User: The target is a Roadblock/LAMTOR2 domain-containing protein from Eubacteriales: MIVSEEMKSVIKLITELDGYKCHGLVNYKKGVSALNEDSNPTDQSNFFPQQCTSIINTLFSSLKNLNGGTPNKLIVESSNMTMLIAIVNDTYFCGIGLEPNIDYQKASLALETLRKAIKLQY
The starting antibody Fv is: VH: EVQLVESGGGLVQPGGSLRLSCATSGFTFSELAMSWVRQPPGKALEWLGFINSKSYGETTEYSASVKGRFSISRDNSQSILYLQMNTLRAEDSATYYCARLKTFSGKLDYWGQGTSVTVSS VL: DIVMTQSPSSLAVSAGEKVTMSCKSSQSLFSKYFNQEALAWYQQKPGQSPKLLIYWADDRASGVPDRFTGSGSGTDFTLTINGVQAEDLAVYYCKQSYSLPTFGGGTKLELK

Here is the predicted structure of the unmutated complex.
Amino acid sequence: MIVSEEMKSVIKLITELDGYKCHGLVNYKKGVSALNEDSNPTDQSNFFPQQCTSIINTLFSSLKNLNGGTPNKLIVESSNMTMLIAIVNDTYFCGIGLEPNIDYQKASLALETLRKAIKLQY
Amino acid sequence: EVQLVESGGGLVQPGGSLRLSCATSGFTFSELAMSWVRQPPGKALEWLGFINSKSYGETTEYSASVKGRFSISRDNSQSILYLQMNTLRAEDSATYYCARLKTFSGKLDYWGQGTSVTVSS
Amino acid sequence: DIVMTQSPSSLAVSAGEKVTMSCKSSQSLFSKYFNQEALAWYQQKPGQSPKLLIYWADDRASGVPDRFTGSGSGTDFTLTINGVQAEDLAVYYCKQSYSLPTFGGGTKLELK
Repeated sequence: MIVSEEMKSVIKLITELDGYKCHGLVNYKKGVSALNEDSNPTDQSNFFPQQCTSIINTLFSSLKNLNGGTPNKLIVESSNMTMLIAIVNDTYFCGIGLEPNIDYQKASLALETLRKAIKLQY
Repeated sequence: EVQLVESGGGLVQPGGSLRLSCATSGFTFSELAMSWVRQPPGKALEWLGFINSKSYGETTEYSASVKGRFSISRDNSQSILYLQMNTLRAEDSATYYCARLKTFSGKLDYWGQGTSVTVSS
Repeated sequence: DIVMTQSPSSLAVSAGEKVTMSCKSSQSLFSKYFNQEALAWYQQKPGQSPKLLIYWADDRASGVPDRFTGSGSGTDFTLTINGVQAEDLAVYYCKQSYSLPTFGGGTKLELK
């Protein structure tokens, strides 16, 4: 809160990715976005927080039933996008939406940088 | 286990100086911002300032009440936070706490036990 | 500086009762960028250092019992304790982090 410019500098690593479409930080206990970006070049600024929250909660439940621990990362490839989602803690997840079939190695590193920053500073 | 332990408090005359230390353990000290908070006897908490992490240039900010008289520094190799207090006044008498600061939320999630400073002639 | 005003200054209740206390700020604490209210609550038990209870106005810190509930927005905030217990004897402070942080004057909770 005190220094929003620190968060903005981390987000810049994400918005400058090739194939970038969107990003988000979601409070999945409440199903609401925890970021409000004024300038998103793709017009898709939110990660559909209620829908993604439902998916994440289902993954927690499914892994518990399988004795598989807690979810850490989710990758979703669709015909029109690739989504990378990282669980930050028991309250937040963060994510990046990309063009389909893009090499997302750099995107995974940017997402991990964001996850680490939120774990440390949020 | 995160631990913060303040030391260096004591009795000092008005106009004097004192340096407080905060020894930290249980986390990577250089990655996190740190703050000082004081509490005069029987009174409310007062935030004094912070020093940012190494990644954010270890910049400082101070409350108006201490700006120009107090300075915050850190030794990342020893994991120690410092508060240098100069030109001390009677109203600086308080228990001084160090606390770990999360700069995205502004929360102070871990606090030390405090060290007492008395400014008296 | 943002002035934080807490009320009441003290109150006494019986164990098991519901308690509410107020925190008002001299200006809005809503962070547009974080979509959150920059307000935290701290508990200070007698002879102890403060402990974080609530941040972002309504998010409980780790290990805080669910009887503690934060609410409010803008300039008006409330801490609620549903079913007060003996260990809740403390002074409760709100703190804004929208700008250079400032604490409220505190609300002292006593048990009858």
Where do they meet?

Advisor: The site joins the target's N-terminal stretch, Met1 to Glu6, with its C-terminal helix and tail, Lys116 to Tyr122, flanked by Lys30 and Tyr92. Antibody residues are marked heavy or light and numbered sequentially along each chain; unmarked residues are the target's. All structures and outcomes here come from computation, not measurement.

User: With the start as the baseline, what do heavy L101F and light P101F do?

Advisor: Predicted affinity falls sharply. Heavy position 101 only grazes Gln121 with either side chain, while light Phe101 loses the proline's packing on Ile2. Light Asp59 also loses its hydrogen bond to Tyr92. Modest packing gains nearby apparently fail to compensate.

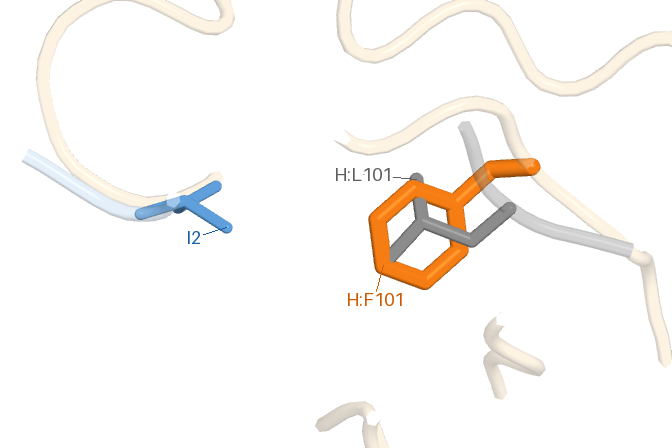
Heavy L101F is shown near Ile2, with the old side chain gray, the new one orange and target residues blue. In every panel, a dashed line is a polar contact in that particular model; a bond that most other predictions lack is treated as absent in the text.

User: What about heavy T103Y with light F34I?

Advisor: The calculation strongly disfavors this mutant and finds no reliable pose. In the baseline, heavy Thr103 hydrogen-bonds to Glu6 and Gln121, and light Phe34 lies against Met1, Ser4, Met7, Leu35 and Tyr122. Tyrosine may crowd the first spot, or isoleucine underfill the second.

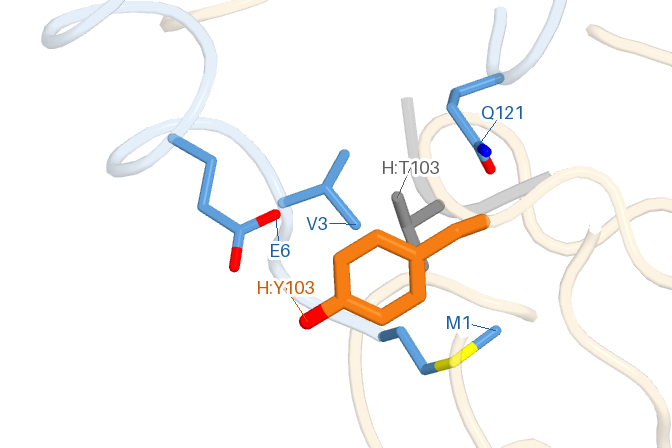
Heavy T103Y is shown with Met1, Val3, Glu6 and Gln121.

User: And heavy K102Q with light S97M?

Advisor: They are expected to hurt badly, leaving the placement uncertain. Heavy Lys102 in CDR-H3 donates hydrogen bonds to the backbone of Lys119 and Leu120. A positive charge suits a helix's C-terminal end, which neutral glutamine may serve less well. Light Ser97 only brushes Met1 and Ile2, but methionine's bulk could also matter.

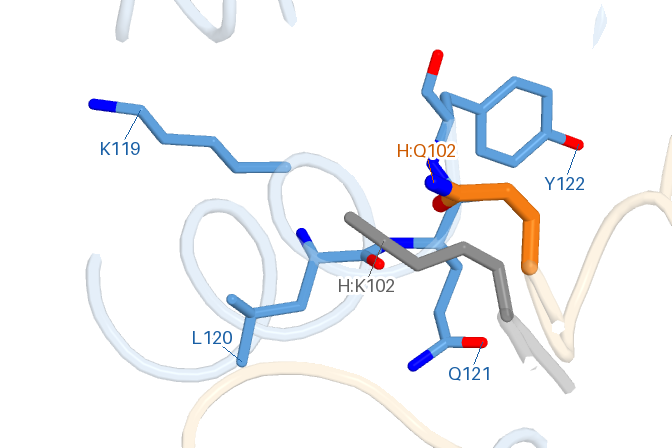
Heavy K102Q is shown with Lys119, Leu120, Gln121 and Tyr122.

User: How does heavy L101Y fare with light K32I/F34L/S97D?

Advisor: The modelled interface deteriorates greatly, with no dependable pose. Heavy Leu101, light Lys32 and light Ser97 hardly reach the target. Losing the broad aromatic contact of light Phe34 is a plausible cause, though the four mutations cannot be separated.

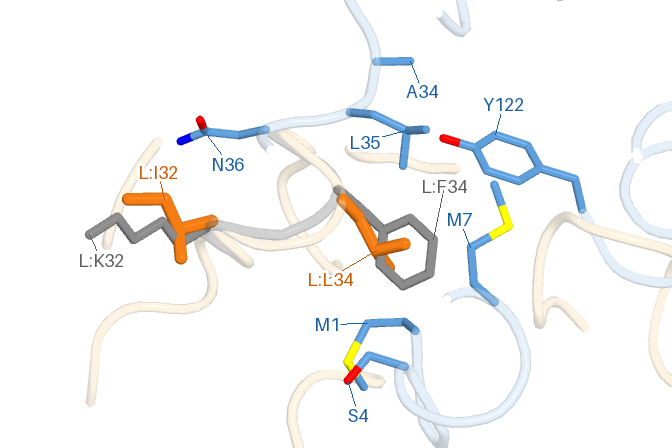
Light F34L and K32I are overlaid on the baseline pose near Met1, Met7, Leu35 and Tyr122.

User: What happens with heavy F104L and light Y55R?

Advisor: Predicted affinity drops steeply, and the binding position is unresolved. Heavy Phe104 nestles among Glu6, Met7, Ala117, Ile118, Gln121 and Tyr122, and leucine may fit this arrangement poorly. The arginine also brings a charge to a framework position that just skims Tyr122.

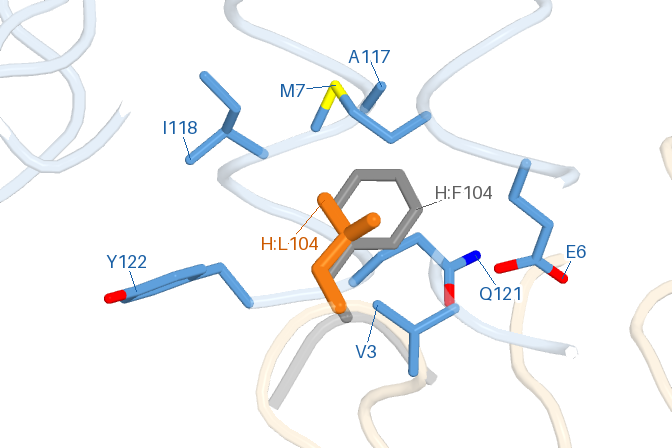
Heavy F104L is shown among Glu6, Met7, Ile118, Gln121 and Tyr122.

User: What of heavy S105Y with light N35D/Y98F/P101M?

Advisor: This mutant is heavily disfavored by the calculation, and no convincing pose emerges. Heavy Ser105 hydrogen-bonds to the Tyr122 backbone, where a large ring may not fit. The light mutations alter a hydrogen-bond donor to the Ser33 backbone, a faint contact with Met1 and the packing on Ile2.

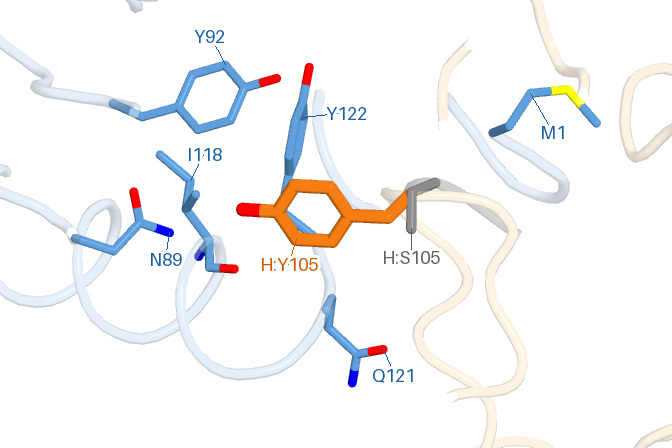
Heavy S105Y is overlaid on the baseline pose near Tyr92, Ile118, Gln121 and Tyr122.

User: How about heavy Y56D/F104Q/S105T with light Y33E?

Advisor: Predicted affinity rises, and this mutant becomes the baseline. The pose shifts. Heavy Tyr56 rested on Glu6, whereas Asp56 hydrogen-bonds to Ser4 and the backbone of Glu5 and Glu6. Aspartate suits the exposed amides at a helix's start, which may outweigh the nearby negative charge of Glu6.

Heavy Gln104 gives up much hydrophobic packing but gains a hydrogen bond to the Ile2 backbone, while still holding Gln121 and Tyr122. Heavy Thr105 preserves the serine's contacts. Light Glu33 sheds the tyrosine's extensive contacts and only brushes Asn36. The credit belongs to the combination.

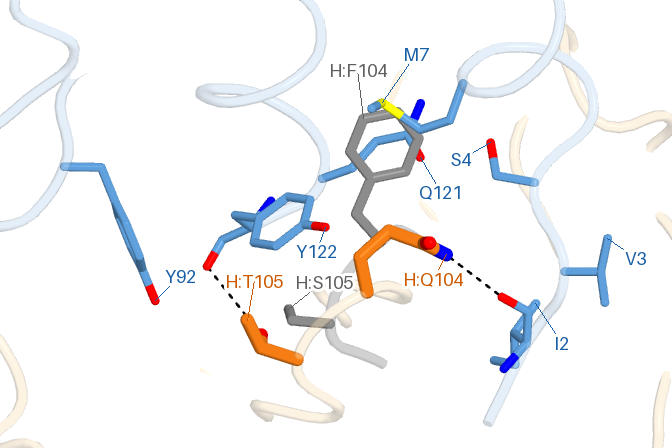
Heavy F104Q and S105T are shown with Ile2, Met7, Gln121 and Tyr122.

User: What do heavy D56T/L101D and light S62Q/S99G do?

Advisor: The modelled interface deteriorates. Heavy Thr56 makes no lasting contact, so the aspartate's hydrogen bonds disappear, a likely cause. The other three positions had only marginal contacts. Heavy CDR-H3 gains bonds to Gln121, but heavy Lys102 releases Lys119 and heavy Phe50 leaves Ile2.

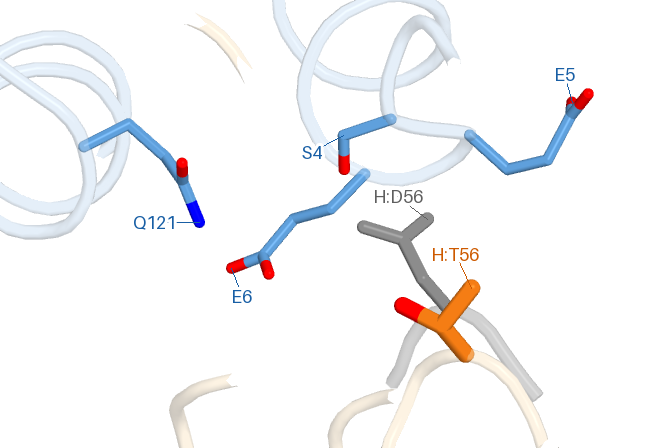
Heavy D56T is shown with Ser4, Glu5, Glu6 and Gln121.

User: And heavy L32R/S55V?

Advisor: The pair is expected to hurt. Heavy Leu32 packs against Leu120, which arginine scarcely reaches, and heavy Lys102 loses its packing there too. Heavy Val55 trades the serine's hydrogen bond to Glu6 for simple packing. Lost hydrophobic cover on Leu120 may explain the decline.

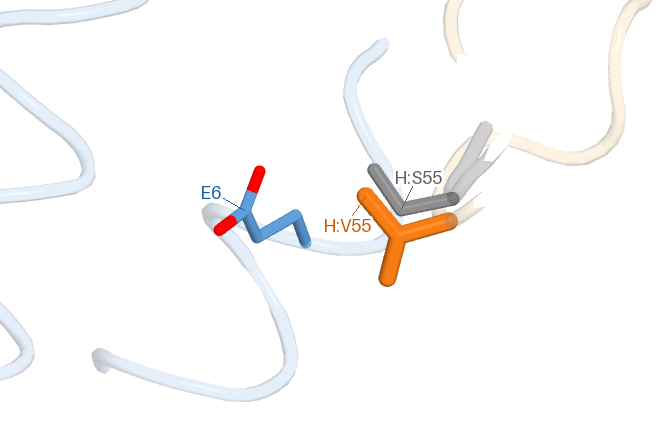
Heavy S55V is shown beside Glu6.

User: What about heavy D56L/L101W/T103I with light Y98R?

Advisor: The calculation disfavors them by a wide margin and cannot settle on a pose. Leucine lacks heavy Asp56's hydrogen-bonding group. Heavy Thr103 and Leu101 lie near Ile2, where added bulk may interfere, and arginine could disturb light Tyr98's backbone pairing with Met1.

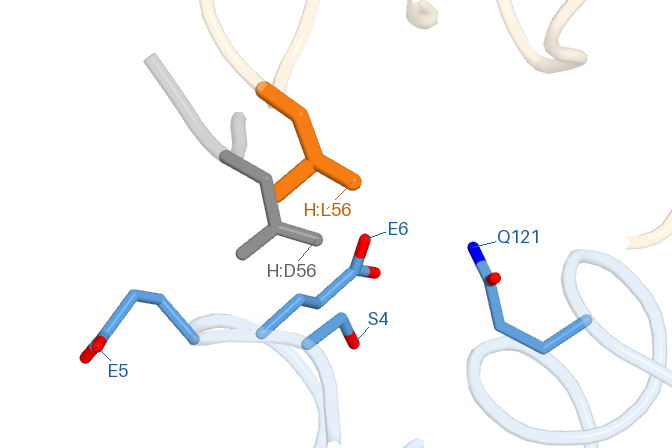
Heavy D56L is shown with Ser4, Glu5, Glu6 and Gln121.

User: How do heavy F50L/D56Y/K107F and light S62Q fare?

Advisor: Predicted affinity falls a long way, with no trustworthy pose. The mutations remove heavy Phe50's ring from Ile2, heavy Asp56's carboxylate from the helix start and heavy Lys107's amine from the Tyr122 backbone. Any of these could matter, while light Ser62 only grazes Asp90.

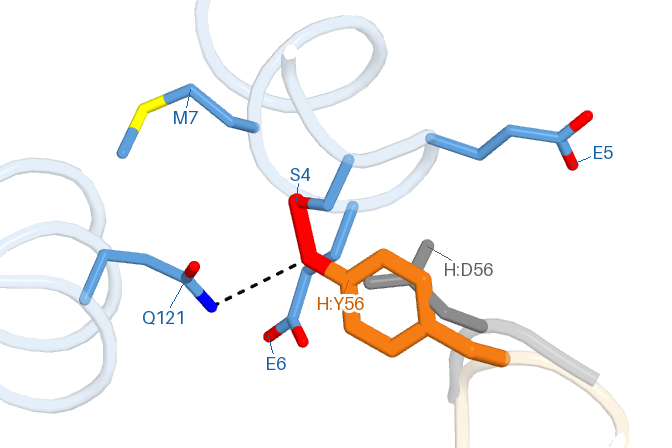
Heavy D56Y is shown with Ser4, Glu5, Glu6, Met7 and Gln121.

User: What happens with light F34T/D59T?

Advisor: The calculation disfavors this pair. Light Phe34 packs on Met1 and Tyr122, while threonine only skims Met1 and Ala34. Light Thr59 hydrogen-bonds to Lys30 but lacks the aspartate's salt bridge there and its bond to Asn27. Extra packing by light Trp56 seems insufficient to compensate.

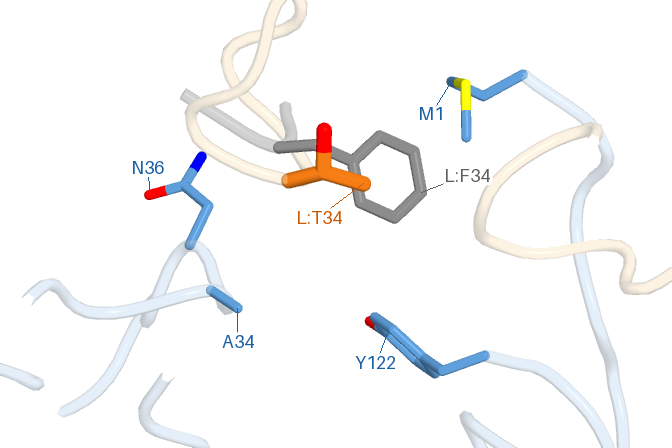
Light F34T is shown with Met1, Ala34, Asn36 and Tyr122.

User: And heavy D56Y/Q104H/T105R with light F34L?

Advisor: These are expected to hurt severely, and the placement is unreliable. Heavy Asp56's hydrogen-bonding carboxylate and light Phe34's ring both go. Histidine may not reproduce heavy Gln104's reach to the Ile2 backbone, and arginine may crowd heavy Thr105's place against Tyr122.

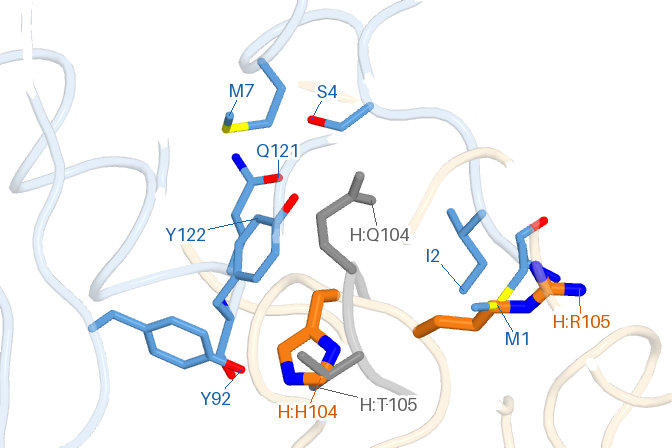
Heavy Q104H and T105R are overlaid on the baseline pose near Ile2, Gln121 and Tyr122.

User: What do heavy S55A and light P101F do?

Advisor: The modelled interface improves, making this the baseline. Heavy Ala55 rests against Glu6 in place of the serine's hydrogen bond. Light Phe101 just reaches Ile2, where proline had no stable contact in this pose, and light Ser62 gains a hydrogen bond to Asp90. These small changes do not clearly explain the gain. Light P101F also appeared in a disfavored mutant, so its effect may depend on pose or partner mutation.

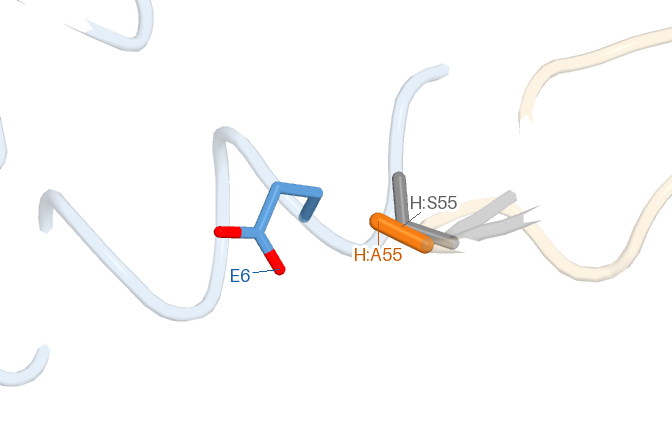
Heavy S55A is shown beside Glu6.

User: Which design comes out best overall?

Advisor: That latest mutant, carrying heavy S55A/Y56D/F104Q/S105T and light Y33E/P101F. The calculation favors it strongly over the start, with moderate confidence in its interface.

Its sequence is: VH: EVQLVESGGGLVQPGGSLRLSCATSGFTFSELAMSWVRQPPGKALEWLGFINSKADGETTEYSASVKGRFSISRDNSQSILYLQMNTLRAEDSATYYCARLKTQTGKLDYWGQGTSVTVSS VL: DIVMTQSPSSLAVSAGEKVTMSCKSSQSLFSKEFNQEALAWYQQKPGQSPKLLIYWADDRASGVPDRFTGSGSGTDFTLTINGVQAEDLAVYYCKQSYSLFTFGGGTKLELK

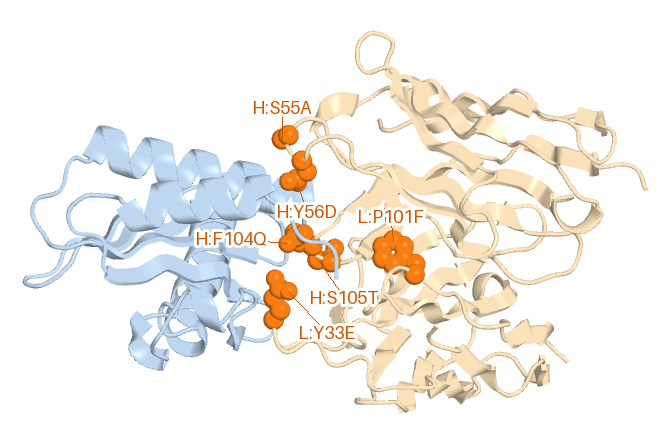
The final complex is shown with the target pale blue, the antibody pale orange and side chains that differ from the start as orange spheres.

User: What does this target want from a binder?

Advisor: The predictions favor polar groups that meet exposed backbone near both ends of the target. Heavy Asp56 caps the helix start at Ser4 to Glu6, and heavy Gln104 bridges Ile2 and Gln121. Heavy Lys102 binds the Lys119 backbone, while the small hydroxyl-bearing heavy Thr105 and heavy Lys107 hold that of Tyr122.

Around these, they favor hydrophobic cover: heavy Leu32 on Leu120, heavy Phe50 on Ile2, light Phe34 on Met1 and light Trp56 on Tyr122. Acidic light Asp58 and Asp59 pair with Lys30, and a small side chain appears to suit heavy 55.

The predictions argue against replacing heavy Asp56, shrinking light Phe34, removing those lysine or aspartate charges, or adding bulk at heavy 101, 103 and 105. Every mutant combines mutations, so each single-position preference remains an inference.